The target is a putative L-PSP family endoribonuclease from Sordariomycetes: MTSPNGTPYFRPSTFAQGLANYPHARLVPSSSSSSPTPGPKTLFISGTSSRRGDGTYAGCTTDPTTGEHKLDVRAQTAAVLENIGAIIQGASNGTAGLEAVADATVFLTDIRGDYAGMNEEWNRVWPDREKAPARTCVQVAALPNERLNVEIKCTAIIWEGVAPEKS

The starting design is an 88-residue minibinder: SEEELDEKKLKKAQKAIKKLKKKLKKAEGNKEKEEKVEKEGEKVADFVAENLSNESQLKLYRFSYKLWQESGNHAIFLLIVKFRAKMR

The binder's helices 3 and 4 lie across a site with three parts: a target helix carrying E82, G85, A86 and Q89; a loop from N93 to G97, leading into L98 and E99; and a helical stretch carrying E121, R124 and V125. All structures and outcomes here come from computational predictions of the interface, and none is measured.

How does E38D + L78E, in helices 2 and 4, compare with the starting design?

Prediction: It ranks far lower. Binder E38 originally forms a salt bridge with target R124, and binder L78 rests against the same arginine. The variant has no reliable placement. Shortening one acid and putting another in place of a nonpolar side chain may cost both reach and packing.

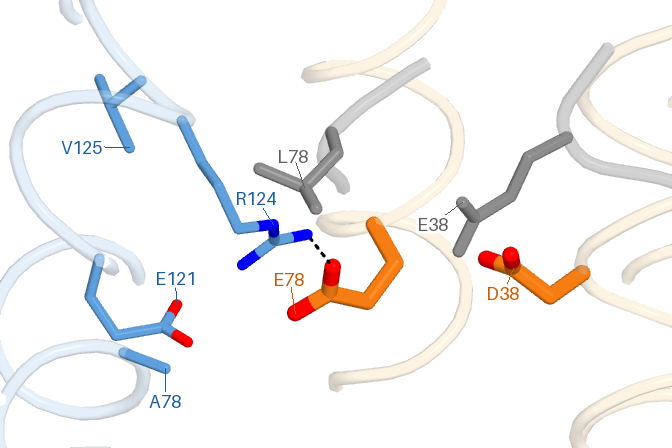
E38D + L78E near target E121, R124 and V125, with old side chains gray, new ones orange and target residues blue. Only one of the repeated predictions is pictured each time, with dashes for its possible hydrogen bonds; the text counts only contacts that most of the models share.

What does Y65R + W68Q do in helix 3?

Prediction: Computed binding drops sharply. Binder Y65 hydrogen-bonds to the target's G85 backbone, and together with binder W68 it covers target E82, A86 and Q89. Flexible polar chains probably cover this helix less well than broad rings do, and the model cannot settle on a binding mode.

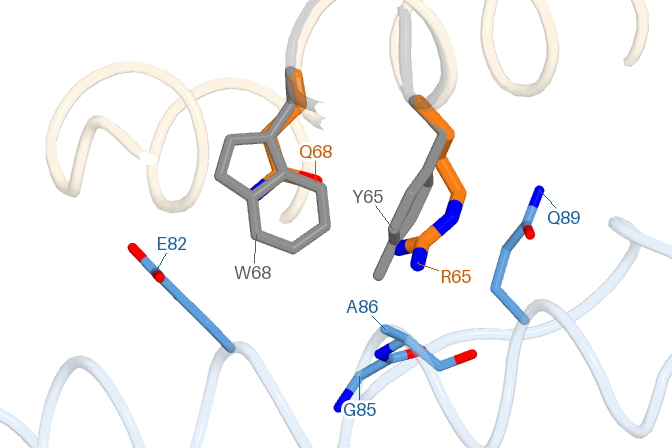
Y65R + W68Q laid onto the earlier pose, with target E82, G85, A86 and Q89.

How does Y65I + A85L, in helices 3 and 4, fare?

Prediction: By the model, it is much less likely to bind. Isoleucine lacks the ring and hydroxyl that binder Y65 presents to the target helix, while leucine adds bulk where binder A85 only grazes target K131. Either could explain why the docking becomes uncertain.

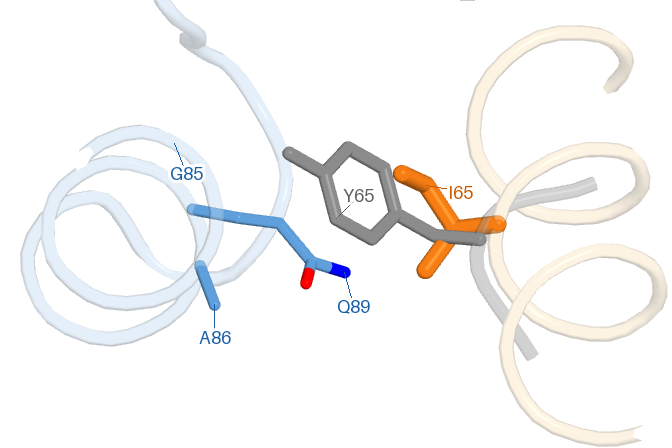
Y65I beside target G85, A86 and Q89.

What follows from W68Q + R84N?

Prediction: The modelled interaction gets much weaker. Binder R84, in helix 4, forms a salt bridge with target E99 and a hydrogen bond to the target's T95 backbone. Short, neutral asparagine cannot supply that charge pairing, and the tryptophan ring is lost too. No dependable complex emerges, and the two effects cannot be separated.

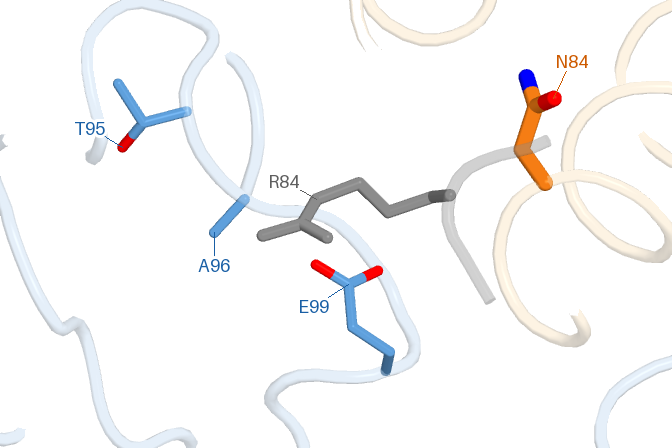
R84N beside target T95, A96 and E99.

What if leucine and tyrosine trade places in helix 3, as L58Y + Y61L?

Prediction: The variant ranks far lower. Binder L58 leans on target T95, while binder Y61 lies against target Q89 and A96 and hydrogen-bonds to the loop backbone at A96 and G97. The swap leaves the binder without a clear position, suggesting that it matters where the tyrosine sits.

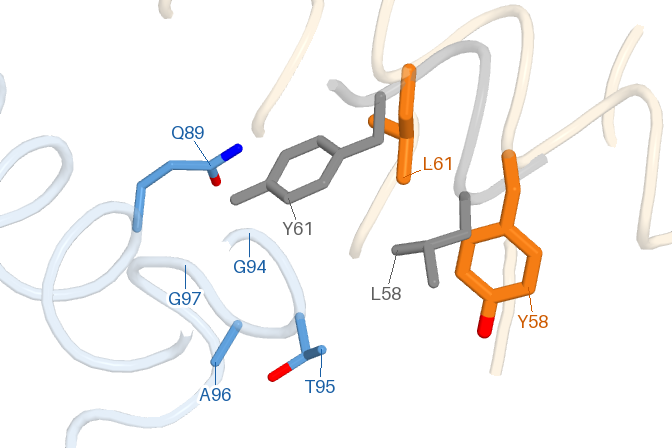
L58Y + Y61L with target Q89 and the loop from G94 to G97.

What is the effect of W68Y + F83M, in helices 3 and 4?

Prediction: Computed binding goes up, and both replacements are carried forward. Binder Y68 gives up tryptophan's contact with target A86 but stays against target E82 and adds a hydrogen bond to it. Binder position 83 makes no lasting contact either way, so the tyrosine is the likelier contributor, though it is not tested alone. Elsewhere, binder Y61 gains packing with target T95, and binder V81 with target L98, while the hydrogen bonds to the target backbone at G85 and G97 disappear.

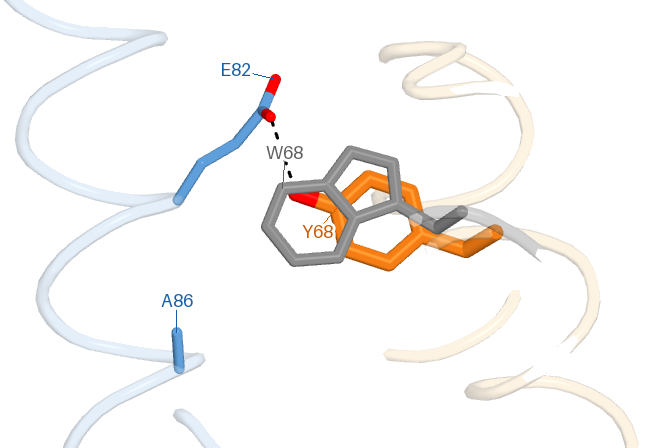
W68Y beside target E82 and A86.

How does F77L + L78I, in helix 4, compare with the best design so far?

Prediction: It is expected to destabilize the complex severely. Binder F77 nestles among target L81, E82 and L98, and binder L78 now meets target R124 and V125. Both replacements stay hydrophobic, yet the model cannot place the variant reliably, so size and shape probably matter.

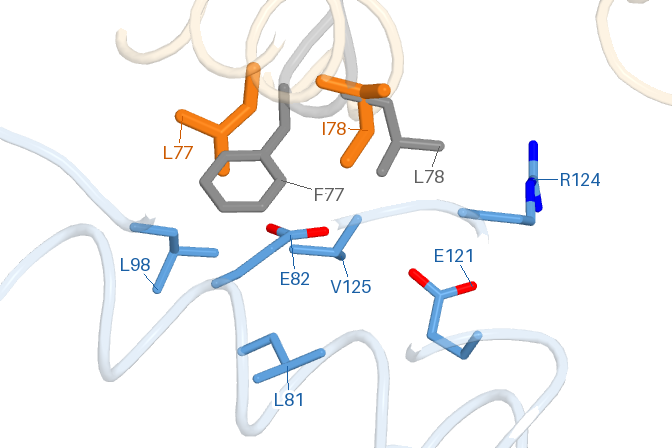
F77L + L78I laid onto the earlier pose, with target L81, E82, L98, R124 and V125.

What happens with Y61L + F77L?

Prediction: Computed binding falls steeply. Leucine cannot reproduce the hydrogen bond from binder Y61 to the target's A96 backbone, and it offers less surface than binder F77 to target L81 and L98. With no trustworthy docking to inspect, weaker holds on both loop and helix are a plausible reason.

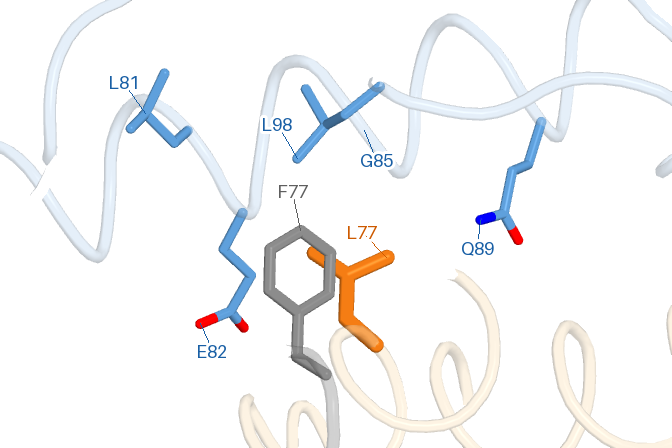
F77L among target L81, E82, G85 and L98.

Where does K31R + L78I, in helices 2 and 4, rank?

Prediction: It ranks higher and becomes the best design so far. Binder I78 keeps leucine's contacts with target R124 and V125. Binder K31 has no consistent partner, and the arginine replacing it comes near the like charge of target R124, so the contacts do not explain the gain. Since isoleucine is tolerated here, F77L is the likelier cause of the drop with F77L + L78I.

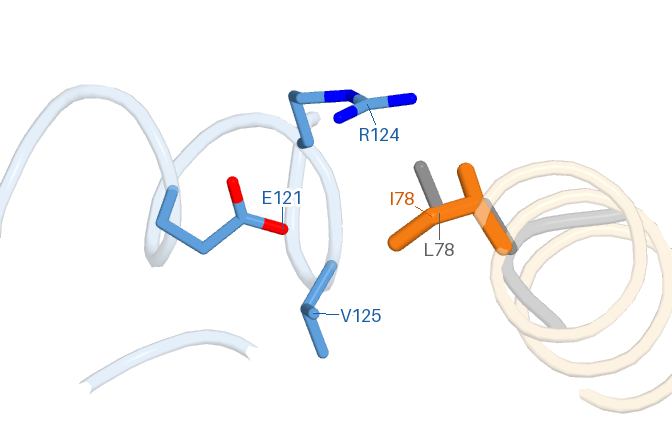
L78I beside target E121, R124 and V125.

What does K86I + R88M do at the binder's C-terminal end?

Prediction: The modelled interaction weakens greatly. Binder I86 brushes target K131, where lysine has no regular contact. Binder M88 settles against target E99, whereas arginine only skims the target's tail, A163 to E165. Binder Y61 also loses touch with target G94, which may signal a disturbed fit at the loop, though this hardly explains so large a drop.

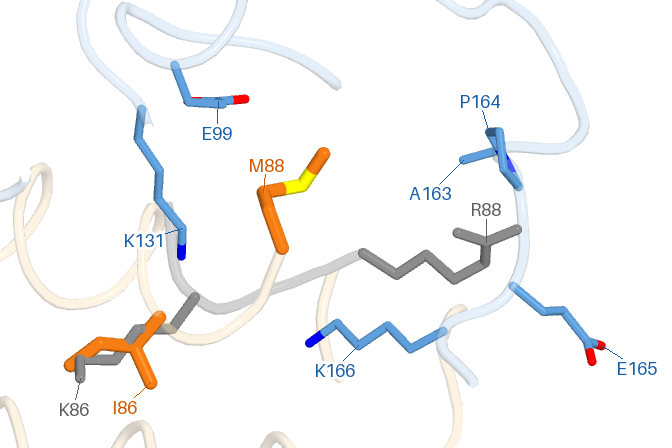
K86I + R88M with target E99, K131 and A163 to K166.

How does the design respond to R31Q + H74E?

Prediction: It becomes far less likely to bind, by the model. Binder H74, in helix 4, touches target A78 and hydrogen-bonds to target E82 and E121. A glutamate between those acids would probably be repelled, although the variant's placement is uncertain and R31Q may contribute.

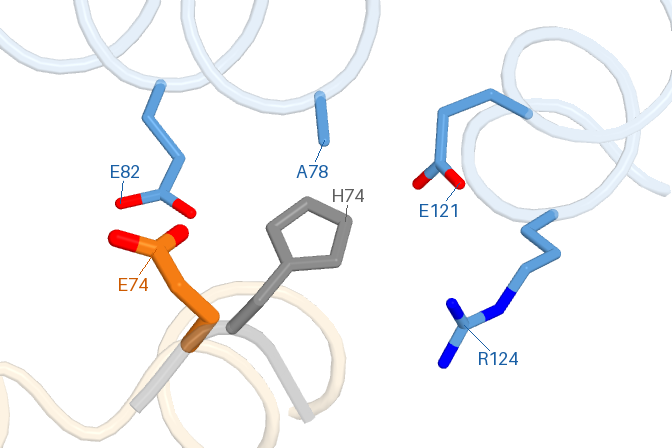
H74E laid onto the earlier pose, with target A78, E82 and E121.

What comes of Y65F + R88M?

Prediction: This variant ranks far lower. Binder F65 keeps tyrosine's contact with target Q89 and adds target G90, and binder M88 again moves from the target's tail to E99, but the binder sits differently overall. The missing hydroxyl or the methionine could be responsible.

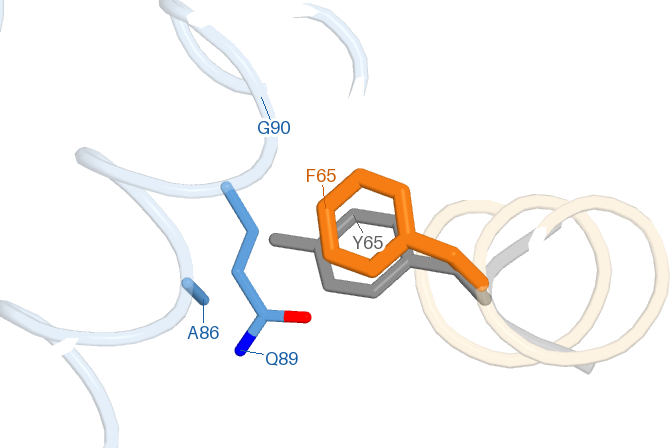
Y65F with target A86, Q89 and G90, the old binder laid onto the new pose.

And Y65R + H74R?

Prediction: Computed binding goes down by a wide margin, and no clear binding mode remains. Arginine might seem suited to target E82 and E121, but it may be too long for the space binder H74 occupies. The binder also loses its Y65 ring against target Q89, so neither replacement can be singled out.

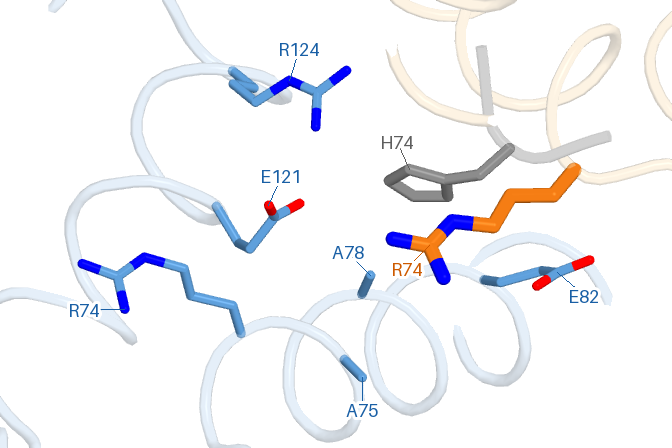
H74R near target A78, E82, E121 and R124.

What does L58M + R88W change?

Prediction: It is predicted to destabilize the complex markedly. Binder M58 retains leucine's contact with target T95, and binder W88 trades a faint touch on the tail for packing against target E99, W159 and P164. Binder Y61, however, loses its packing along target G94, T95 and A96. The new contacts at the edge may come at the expense of the central ones.

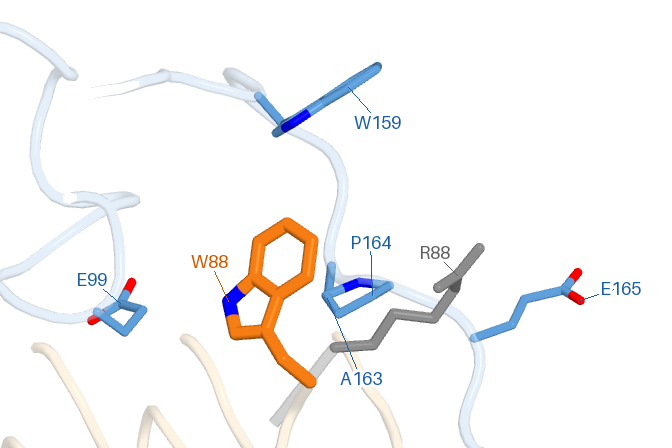
R88W with target E99, W159 and P164.

How does R31Y + F77M fare?

Prediction: The modelled interaction is much weaker, with no convincing placement. Flexible methionine may fill the space by target L81 and L98 less well than the flat ring of binder F77, which would agree with the leucine variants. Losing binder R31, near target R124, could also matter.

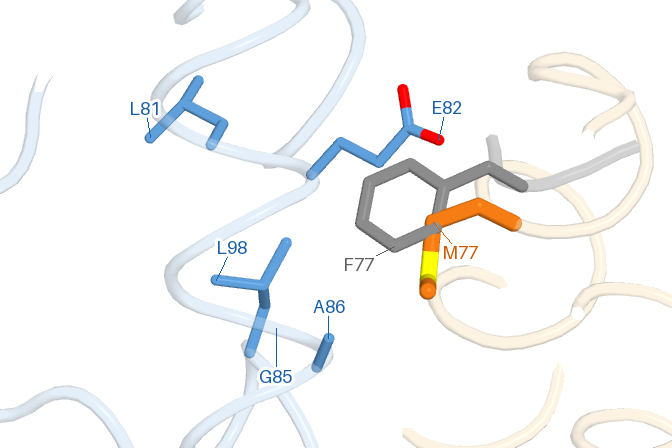
F77M among target L81, E82, G85 and L98.

What is the outcome of E38L + K82R, in helices 2 and 4?

Prediction: The modelled interaction gets stronger, and both replacements are kept. Where lysine only grazes the target, binder R82 hydrogen-bonds to the backbone of target R124 and lies against target P127, plausibly helped by arginine's longer reach. Binder L38 gives up the salt bridge to target R124 and scarcely meets it, but binder E34 takes over that pairing. Binder R31 also pairs with target E121, and binder F77 reaches target G85. In exchange, binder H74 loses its hydrogen bond to target E121, and binder I78 its contact with target V125. The gain may reflect this whole rearrangement.

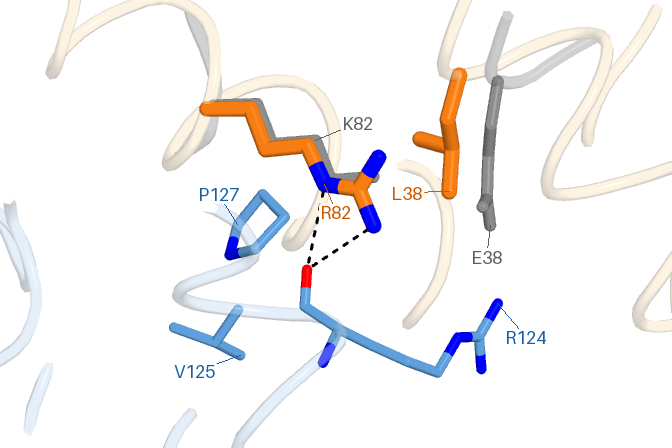
E38L + K82R with target R124, V125 and P127.

What does E34D + R84K do?

Prediction: Computed binding is about the same, so the best design so far stands. Binder D34 still forms a salt bridge with target R124. Binder K84, like arginine, pairs with target E99 and hydrogen-bonds to the target's T95 backbone. Charge appears to matter more than exact shape at these positions.

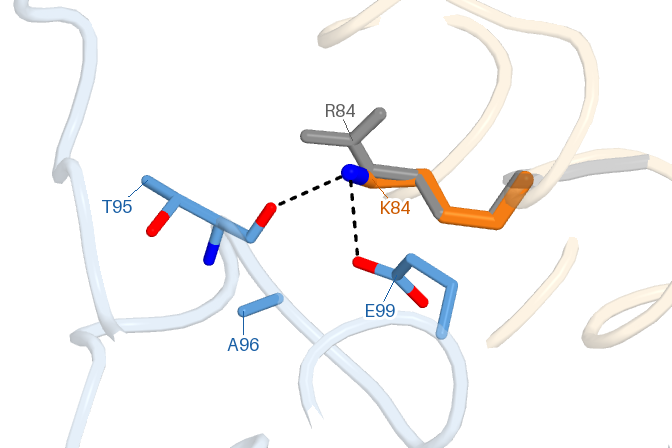
R84K beside target T95, A96 and E99.

The best design overall carries K31R + E38L + W68Y + L78I + K82R + F83M and ranks far higher than the start, with a confidently predicted interface: SEEELDEKKLKKAQKAIKKLKKKLKKAEGNREKEEKVLKEGEKVADFVAENLSNESQLKLYRFSYKLYQESGNHAIFILIVRMRAKMR

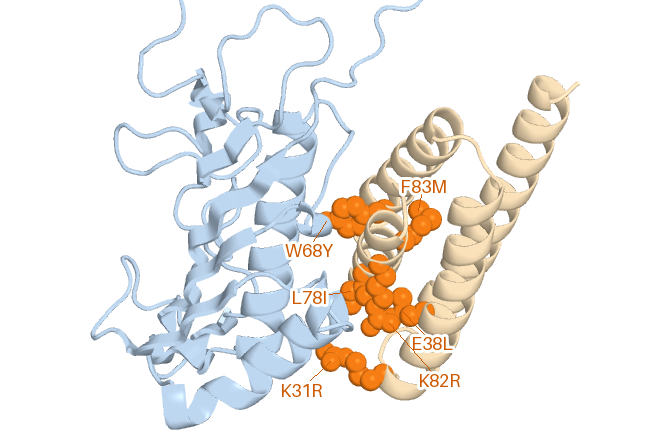
The final complex, with the target pale blue, the binder pale orange and side chains that differ from the start as orange spheres.

Against this target, the predictions favor an aromatic center. On the binder, that means phenylalanine at 77 against target L81 and L98, tyrosine at 61 along the target's G94 to A96 loop, and tyrosine at 65 over target Q89. Binder Y68 and H74 combine packing with hydrogen bonds to target E82. Nonpolar binder L58, I78 and V81 fill in against target T95, R124 and L98, respectively.

Around this center, the predictions favor complementary charges and hydrogen bonds to the target backbone. Binder position 84 takes arginine or lysine for target E99, and position 34 takes either acid for target R124, while binder R31 pairs with target E120 and E121. Binder R62 reaches the target backbone at N93 and G94, and binder R82 does so at R124.

The predictions disfavor variants that remove the rings at binder positions 61, 65, 68 or 77, put glutamate or arginine at 74, put an acid at 78, or make 88 large and hydrophobic. Because every replacement is made alongside another, each of these preferences is an inference from paired changes.